Designing a nanobody against a bacterial pleckstrin homology domain

A tyrosine, with an aromatic ring for packing and a hydroxyl for hydrogen bonding, stands on a strand of our target, a Bacillaceae protein containing a bacterial pleckstrin homology domain. All structures and changes in binding here are computed, and none is confirmed by measurement.

Target: MKRISSQSYFTVKRRIEWNKQYSVEVQHSLDLFEDKIVTSSQSFFLKDVFDLSYKPFSTGTGILYLHTNQGVFPFQIQSNPQDFIEAFRVLK

Starting nanobody: QVQLQESGGGLVQPGGSLRLSCAASGSIADLDEMGWYRQPPGKQREWVATIDSDGDTRYADSVKGRFAISRDNAKNTVYLQMNDLKPEDTAVYYCNALLGLAESWGQGTQVTVSS

Modelled complex:
Amino acid sequence: MKRISSQSYFTVKRRIEWNKQYSVEVQHSLDLFEDKIVTSSQSFFLKDVFDLSYKPFSTGTGILYLHTNQGVFPFQIQSNPQDFIEAFRVLK
Amino acid sequence: QVQLQESGGGLVQPGGSLRLSCAASGSIADLDEMGWYRQPPGKQREWVATIDSDGDTRYADSVKGRFAISRDNAKNTVYLQMNDLKPEDTAVYYCNALLGLAESWGQGTQVTVSS
Repeated sequence: MKRISSQSYFTVKRRIEWNKQYSVEVQHSLDLFEDKIVTSSQSFFLKDVFDLSYKPFSTGTGILYLHTNQGVFPFQIQSNPQDFIEAFRVLK
Repeated sequence: QVQLQESGGGLVQPGGSLRLSCAASGSIADLDEMGWYRQPPGKQREWVATIDSDGDTRYADSVKGRFAISRDNAKNTVYLQMNDLKPEDTAVYYCNALLGLAESWGQGTQVTVSS
């Protein structure tokens, strides 16, 4: 299977060092294939992903929402997901 | 977390109409999205429609042209107008709200389309 499109997302981990808390961003990818979307933690069959939506924030980040038969999965992103969403829509 | 309560479900004949309401416990103006899902008998929950904070709407193919989602920020309520109802629209309909990484769901309202 060839990857058709990829969208970077991040998660935030809390670290405690030297009696202080820090937030660390960990980068991941959403990878689109003909039959699935693969995240760092799970895969979704494409038939089970109904829609993708995007909420931009004024800070230059945003949230990509995957609407699935298991619920809505949010992914924090720092780049415009337009190409990823368009590739998804071509396959539906 | 916002609390959601659906209402307006019921029994209707094919070709009929219903309007579902989803009342929120707080302001809906700043929510990222609100929407409707449904769970037909014996099937998995499926997406129906969403409306975002800009008022842009999206619909599942199976309901396009028959259903309309709308909102009233002053009443903190989202609506689903369902026209030309078919037996396959029979389901429990759930309201959903998204804010950041959090989602909220209502308890559902039953819609039954039967002759």

Numbering is sequential along each chain, not by an antibody scheme. Replacements are always in the binder, and each mutant is compared with the parent sequence, the best design so far.

Q: In CDR3, Leu98 packs against target Tyr65 and Val72, while Leu99 grazes Tyr65. Which binds more strongly, the parent or a mutant taking leucine 98 to lysine and leucine 99 to phenylalanine?

A: The parent is predicted to, by far. The mutant finds no reliable pose. A charge on a hydrophobic patch is plausibly costly, but the replacements cannot be separated here.

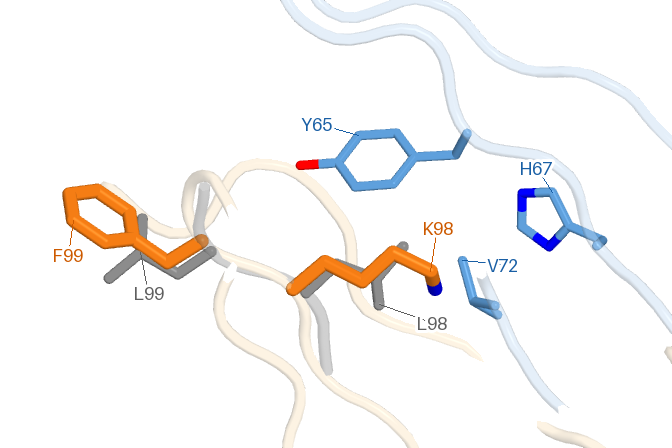
Lys98 and Phe99 by target Tyr65, His67 and Val72, with old side chains gray, new ones orange and target residues blue. In every panel, a dashed line is a polar contact in that particular model; the text follows the consensus of the predictions, so the two can differ.

Q: CDR2's Arg58 forms a salt bridge with target Asp51, near target Arg89. Do arginine 58 to glutamate and leucine 99 to serine make a weaker or stronger partner?

A: Much weaker, the prediction says, with no credible pose. Glutamate may repel Asp51, though the serine could also contribute.

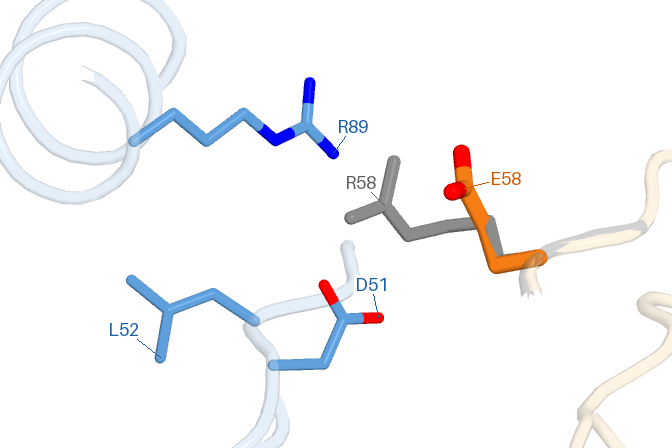
Arginine 58 to glutamate, by target Asp51 and Arg89.

Q: Do arginine 58 to lysine and asparagine 96 to glycine, at a CDR3 position brushing target Val72, loosen the hold?

A: Yes, the modelled hold is reduced. Lys58 keeps the salt bridge, but Gly96 makes no lasting contact and binder Glu103 loses its hydrogen bond to Val72's backbone. Glycine may slacken the loop, though either replacement could be responsible.

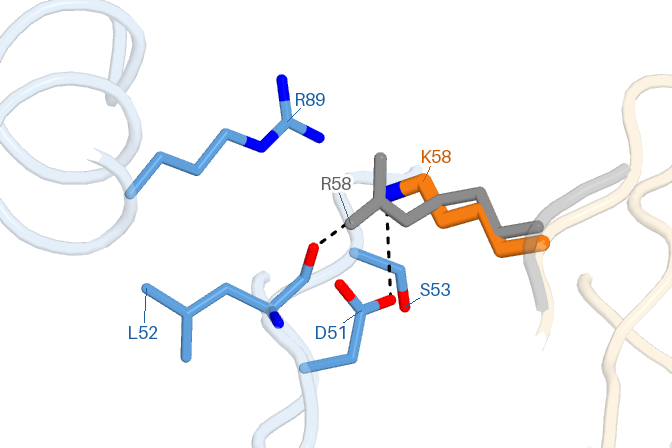
Arginine 58 to lysine, by target Asp51 and Leu52.

Q: CDR1's Asp32 packs against target Lys55 and Tyr65 and hydrogen-bonds to the tyrosine. Can we safely order aspartate 32 to serine?

A: No, predicted binding drops. Serine keeps those contacts, while binder Glu46 leaves target Phe50. Losing a negative charge near Lys55 may matter, but the local contacts offer no explanation.

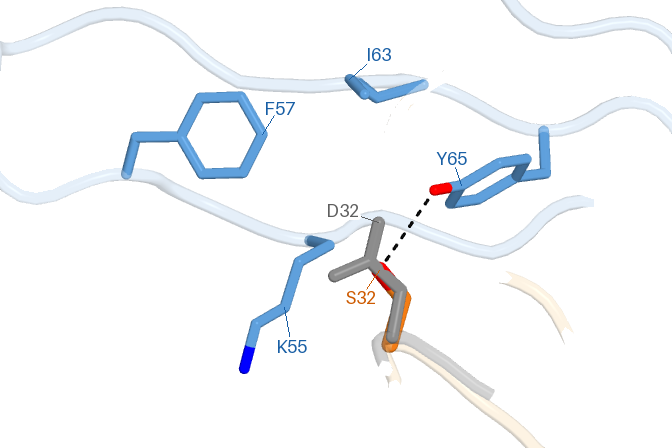
Aspartate 32 to serine, by target Lys55 and Tyr65.

Q: CDR3's Glu103 hydrogen-bonds to the backbone of target Val72. How does glutamate 103 to asparagine rank against the parent?

A: The mutant is predicted to be stronger and becomes the parent sequence. The bond survives, perhaps better served by a short, neutral amide. The pose shifts: binder Asp32 gives up its contacts, Asp54 pairs with target Lys55, and Tyr37 meets target Gly71.

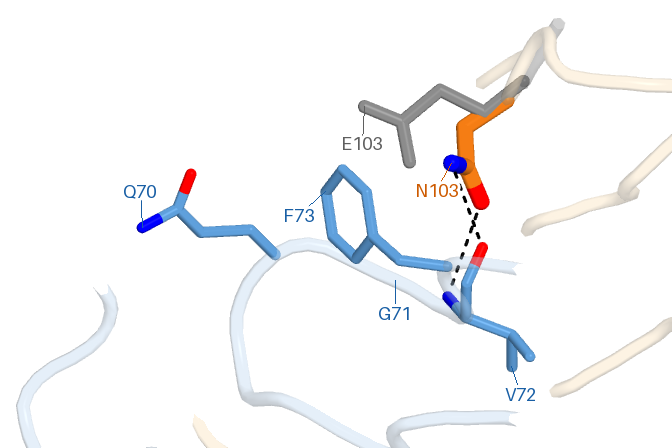
Glutamate 103 to asparagine, by target Gly71 and Val72.

Q: Leu98 now rests on target Val72 and Pro74. Is the leucine 98 to isoleucine mutant weaker or stronger?

A: Weaker, by computation. Isoleucine touches Tyr65 and Val72 instead, and the pose moves, breaking binder Asp54's salt bridge. Branching nearer the backbone probably fits this patch less well.

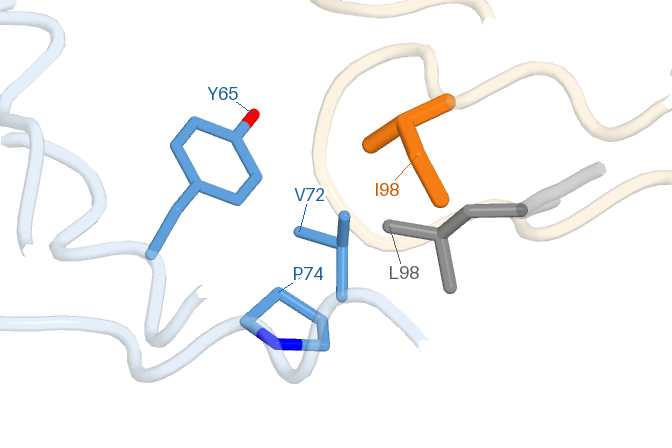
Leucine 98 to isoleucine, by target Tyr65, Val72 and Pro74.

Q: On that same patch, does leucine 98 to lysine alone weaken the grip?

A: Yes, the predicted grip is greatly reduced, and no convincing pose emerges. Lysine is enough on its own, presumably because these nonpolar neighbours cannot compensate its charge.

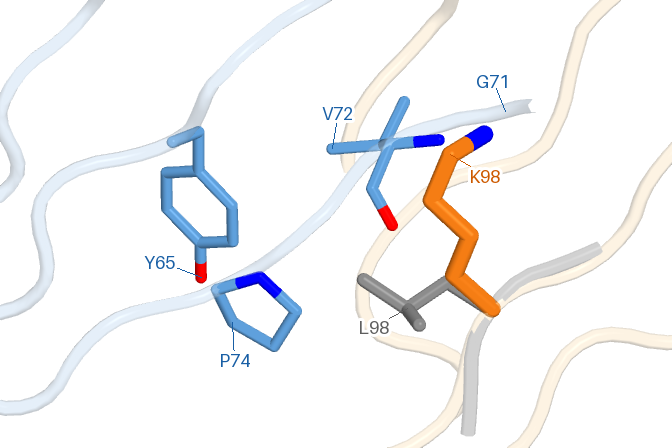
Leucine 98 to lysine, by target Val72 and Pro74.

Q: Arg58 now lies against target Ser53, and CDR3's Leu101 against target Pro74. Can we order arginine 58 to lysine with leucine 101 to isoleucine without losing binding?

A: No, binding is expected to fall. Lys58 pairs with Asp51 and Ile101 adds target Ile63 and Gln76, but the pose shifts and Leu98 leaves Pro74. The new contacts apparently do not repay the rearrangement.

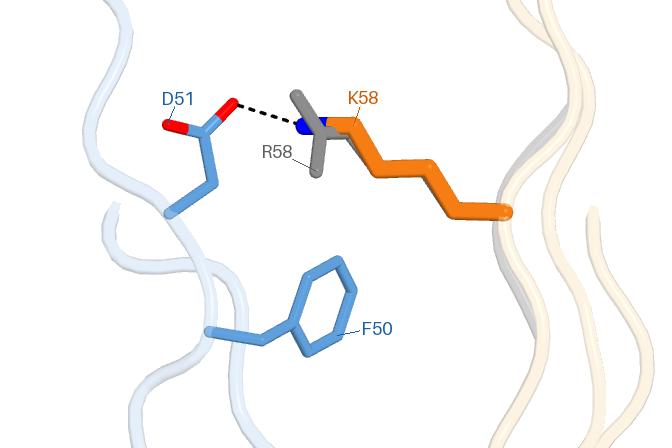
Arginine 58 to lysine, by target Phe50 and Asp51.

Q: Take arginine 58 to serine, again opposite target Ser53. Which binds more strongly, mutant or parent?

A: The parent, by a wide predicted margin; the mutant has no dependable pose. One packing contact hardly explains this, so arginine's reach and its charge near Asp51 may both count.

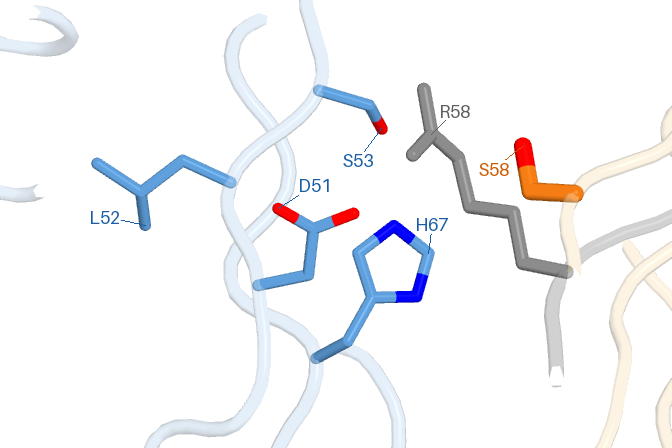
Arginine 58 to serine, by target Asp51 and Ser53.

Q: CDR1's Glu33 now packs against target Tyr65 and Val72. Does glutamate 33 to leucine give a weaker or stronger partner?

A: Stronger, the model suggests, so we keep it. Leucine touches the same residues, probably sparing the cost of burying a carboxylate. Binder Asn103 also settles against target Gly71.

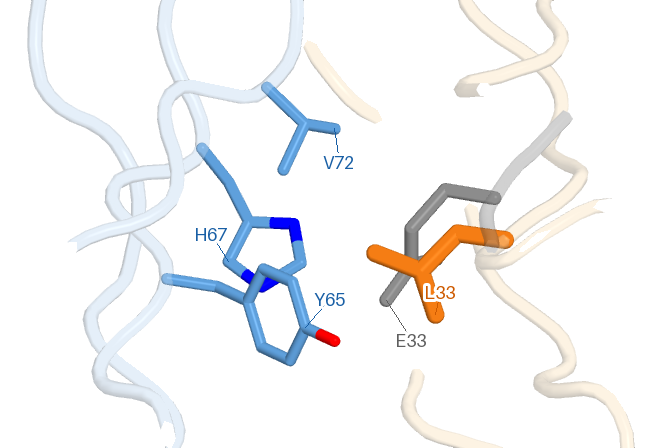
Glutamate 33 to leucine, by target Tyr65 and Val72.

Q: Asn96 skims target Gly71 and Val72, while Asn103 packs on the first and bonds to the second's backbone. Do asparagine 96 to glutamine and asparagine 103 to aspartate reduce the hold?

A: Yes, the computed hold falls sharply. Gln96 takes up a bond to Val72's backbone, Asp103 disengages, and the pose shifts. Aspartate lacks asparagine's hydrogen-bond donor, a possible cause that this pair cannot isolate.

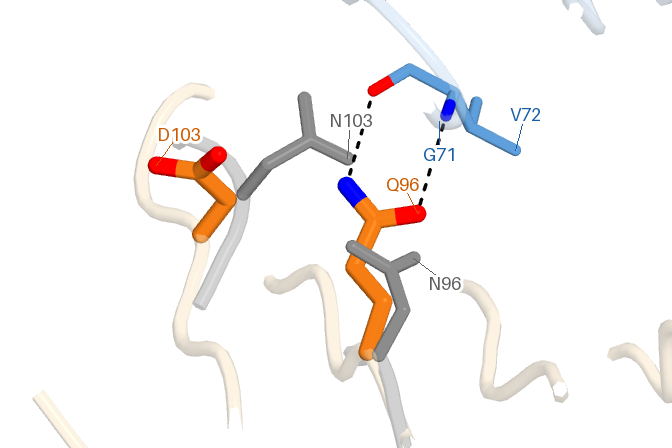
Gln96 and Asp103 by target Gly71 and Val72.

Q: In CDR2, Thr50 packs against target His67 and Asp52 forms a salt bridge with target Lys55. Is it safe to order threonine 50 to serine with aspartate 52 to glutamine?

A: Yes, predicted binding improves, and both go forward. Ser50 only grazes His67, but Gln52 hydrogen-bonds to target Ser53 and packs on Tyr65, while Arg58 returns to Asp51. A snugger overall fit may outweigh the salt bridges lost at binder positions 52 and 54.

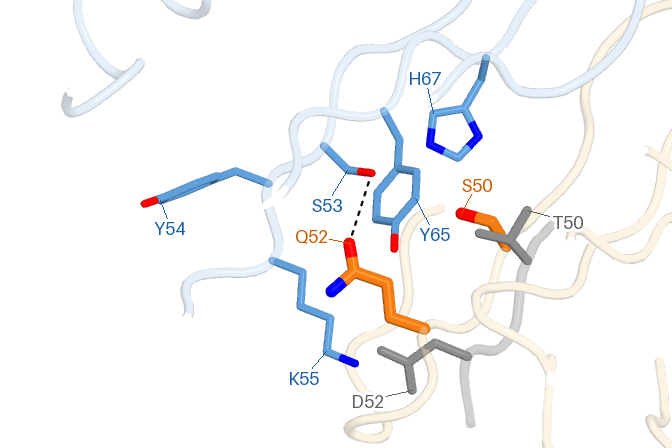
Ser50 and Gln52 by target Ser53, Lys55, Tyr65 and His67.

Q: Leu101 still sits on target Pro74. Where does leucine 101 to phenylalanine rank?

A: The two are predicted to be about equal, so leucine stays. The ring also packs on Pro74, and its extra bulk seems to find nothing more.

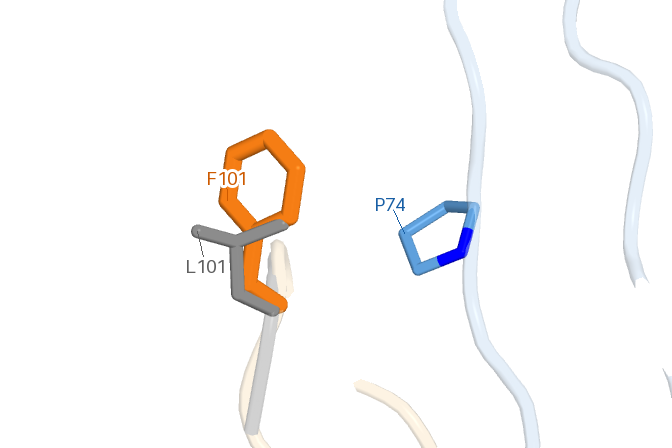
Leucine 101 to phenylalanine, by target Pro74.

Q: Ser50 brushes target His67, and Leu98 covers target Tyr65, Val72 and Pro74. Do serine 50 to glutamine and leucine 98 to lysine weaken or strengthen the partnership?

A: They weaken it severely in the prediction, leaving no trustworthy pose. Lys98 alone did this earlier, so we learn little about Gln50.

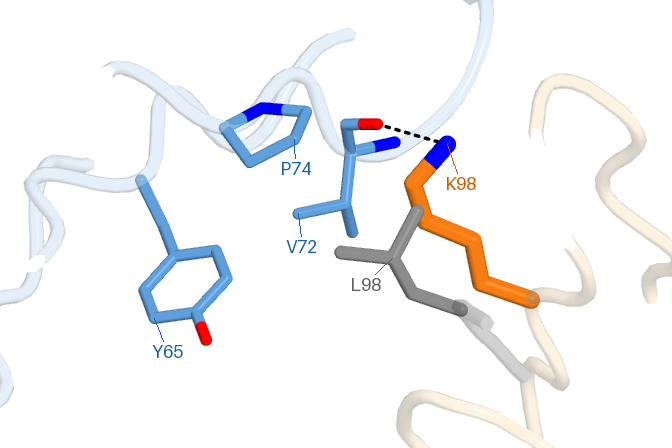
Leucine 98 to lysine, by target Tyr65, Val72 and Pro74.

Q: Asp32 now only just reaches target Tyr65, and Asn96 still skims Gly71 and Val72. Do aspartate 32 to histidine and asparagine 96 to isoleucine loosen the hold?

A: No, the modelled hold becomes firmer, and both join the parent sequence. His32 packs against and hydrogen-bonds to Tyr65, and Ile96 packs on Gly71. Binder Tyr37 gains bonds to the backbone of target Thr68 and Gly71, and Ser50 bonds to His67. Either replacement may help by filling slack space.

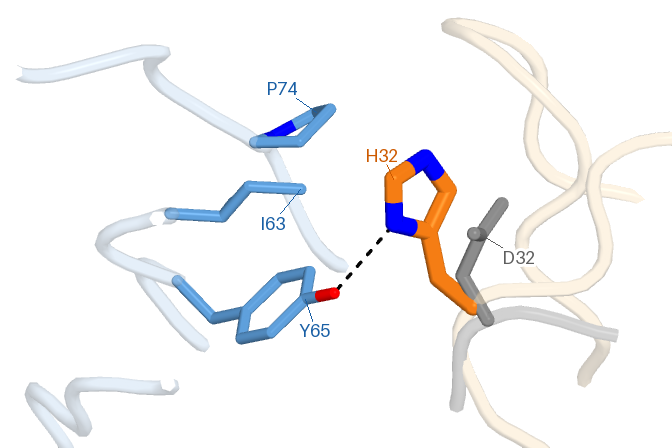
Aspartate 32 to histidine, by target Tyr65.

Q: Leu33 lies on target Tyr65 and Val72, and Gln52 now on target Lys55. Can we order leucine 33 to phenylalanine with glutamine 52 to asparagine without worry?

A: No, expected binding drops steeply. Phe33 trades Val72 for His67, Asn52 loses touch with the target, and Leu101 leaves Pro74. The ring may be too bulky, the amide too short, or both.

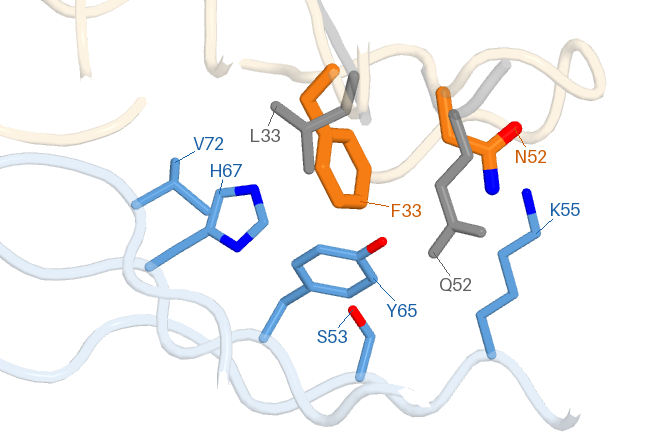
Phe33 and Asn52 by target Lys55, Tyr65, His67 and Val72.

Q: CDR2's Asp54 grazes target Lys55. Which binds more strongly, the parent or aspartate 54 to asparagine?

A: Neither, by prediction, so aspartate stays. Asn54 packs on Lys55 as Gln52 lets go, apparently an even exchange.

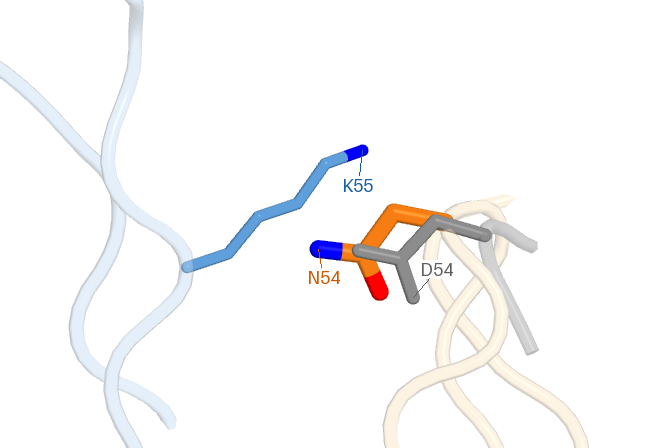
Aspartate 54 to asparagine, by target Lys55.

The best design carries His32, Leu33, Ser50, Gln52, Ile96 and Asn103. It is predicted to bind far better than the start, with a confidently modelled interface.

Final nanobody: QVQLQESGGGLVQPGGSLRLSCAASGSIADLHLMGWYRQPPGKQREWVASIQSDGDTRYADSVKGRFAISRDNAKNTVYLQMNDLKPEDTAVYYCIALLGLANSWGQGTQVTVSS

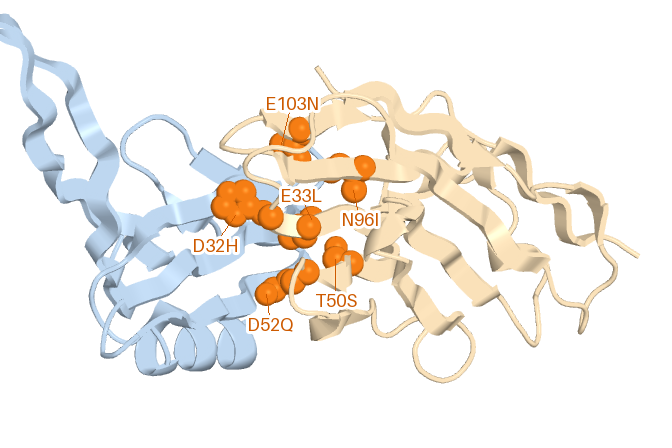
The final complex, target pale blue and binder pale orange, with side chains that differ from the start as orange spheres.

What does this target want? The predictions favor nonpolar cover over its Tyr65, Val72 and Pro74: leucine at binder positions 33 and 98, and leucine or phenylalanine at 101. They favor asparagine at 103 for Val72's backbone and arginine at 58 facing Asp51. Framework Tyr37 and Trp47 cover target Phe50 and its neighbours, though neither is varied here. His32 with Ile96, and Ser50 with Gln52, are supported only as pairs.

The predictions argue against lysine or isoleucine at 98, serine at 58 or 32 and, less certainly, an acid at 58 or 103 or Phe33 combined with Asn52. Salt bridges to target Lys55 appear dispensable.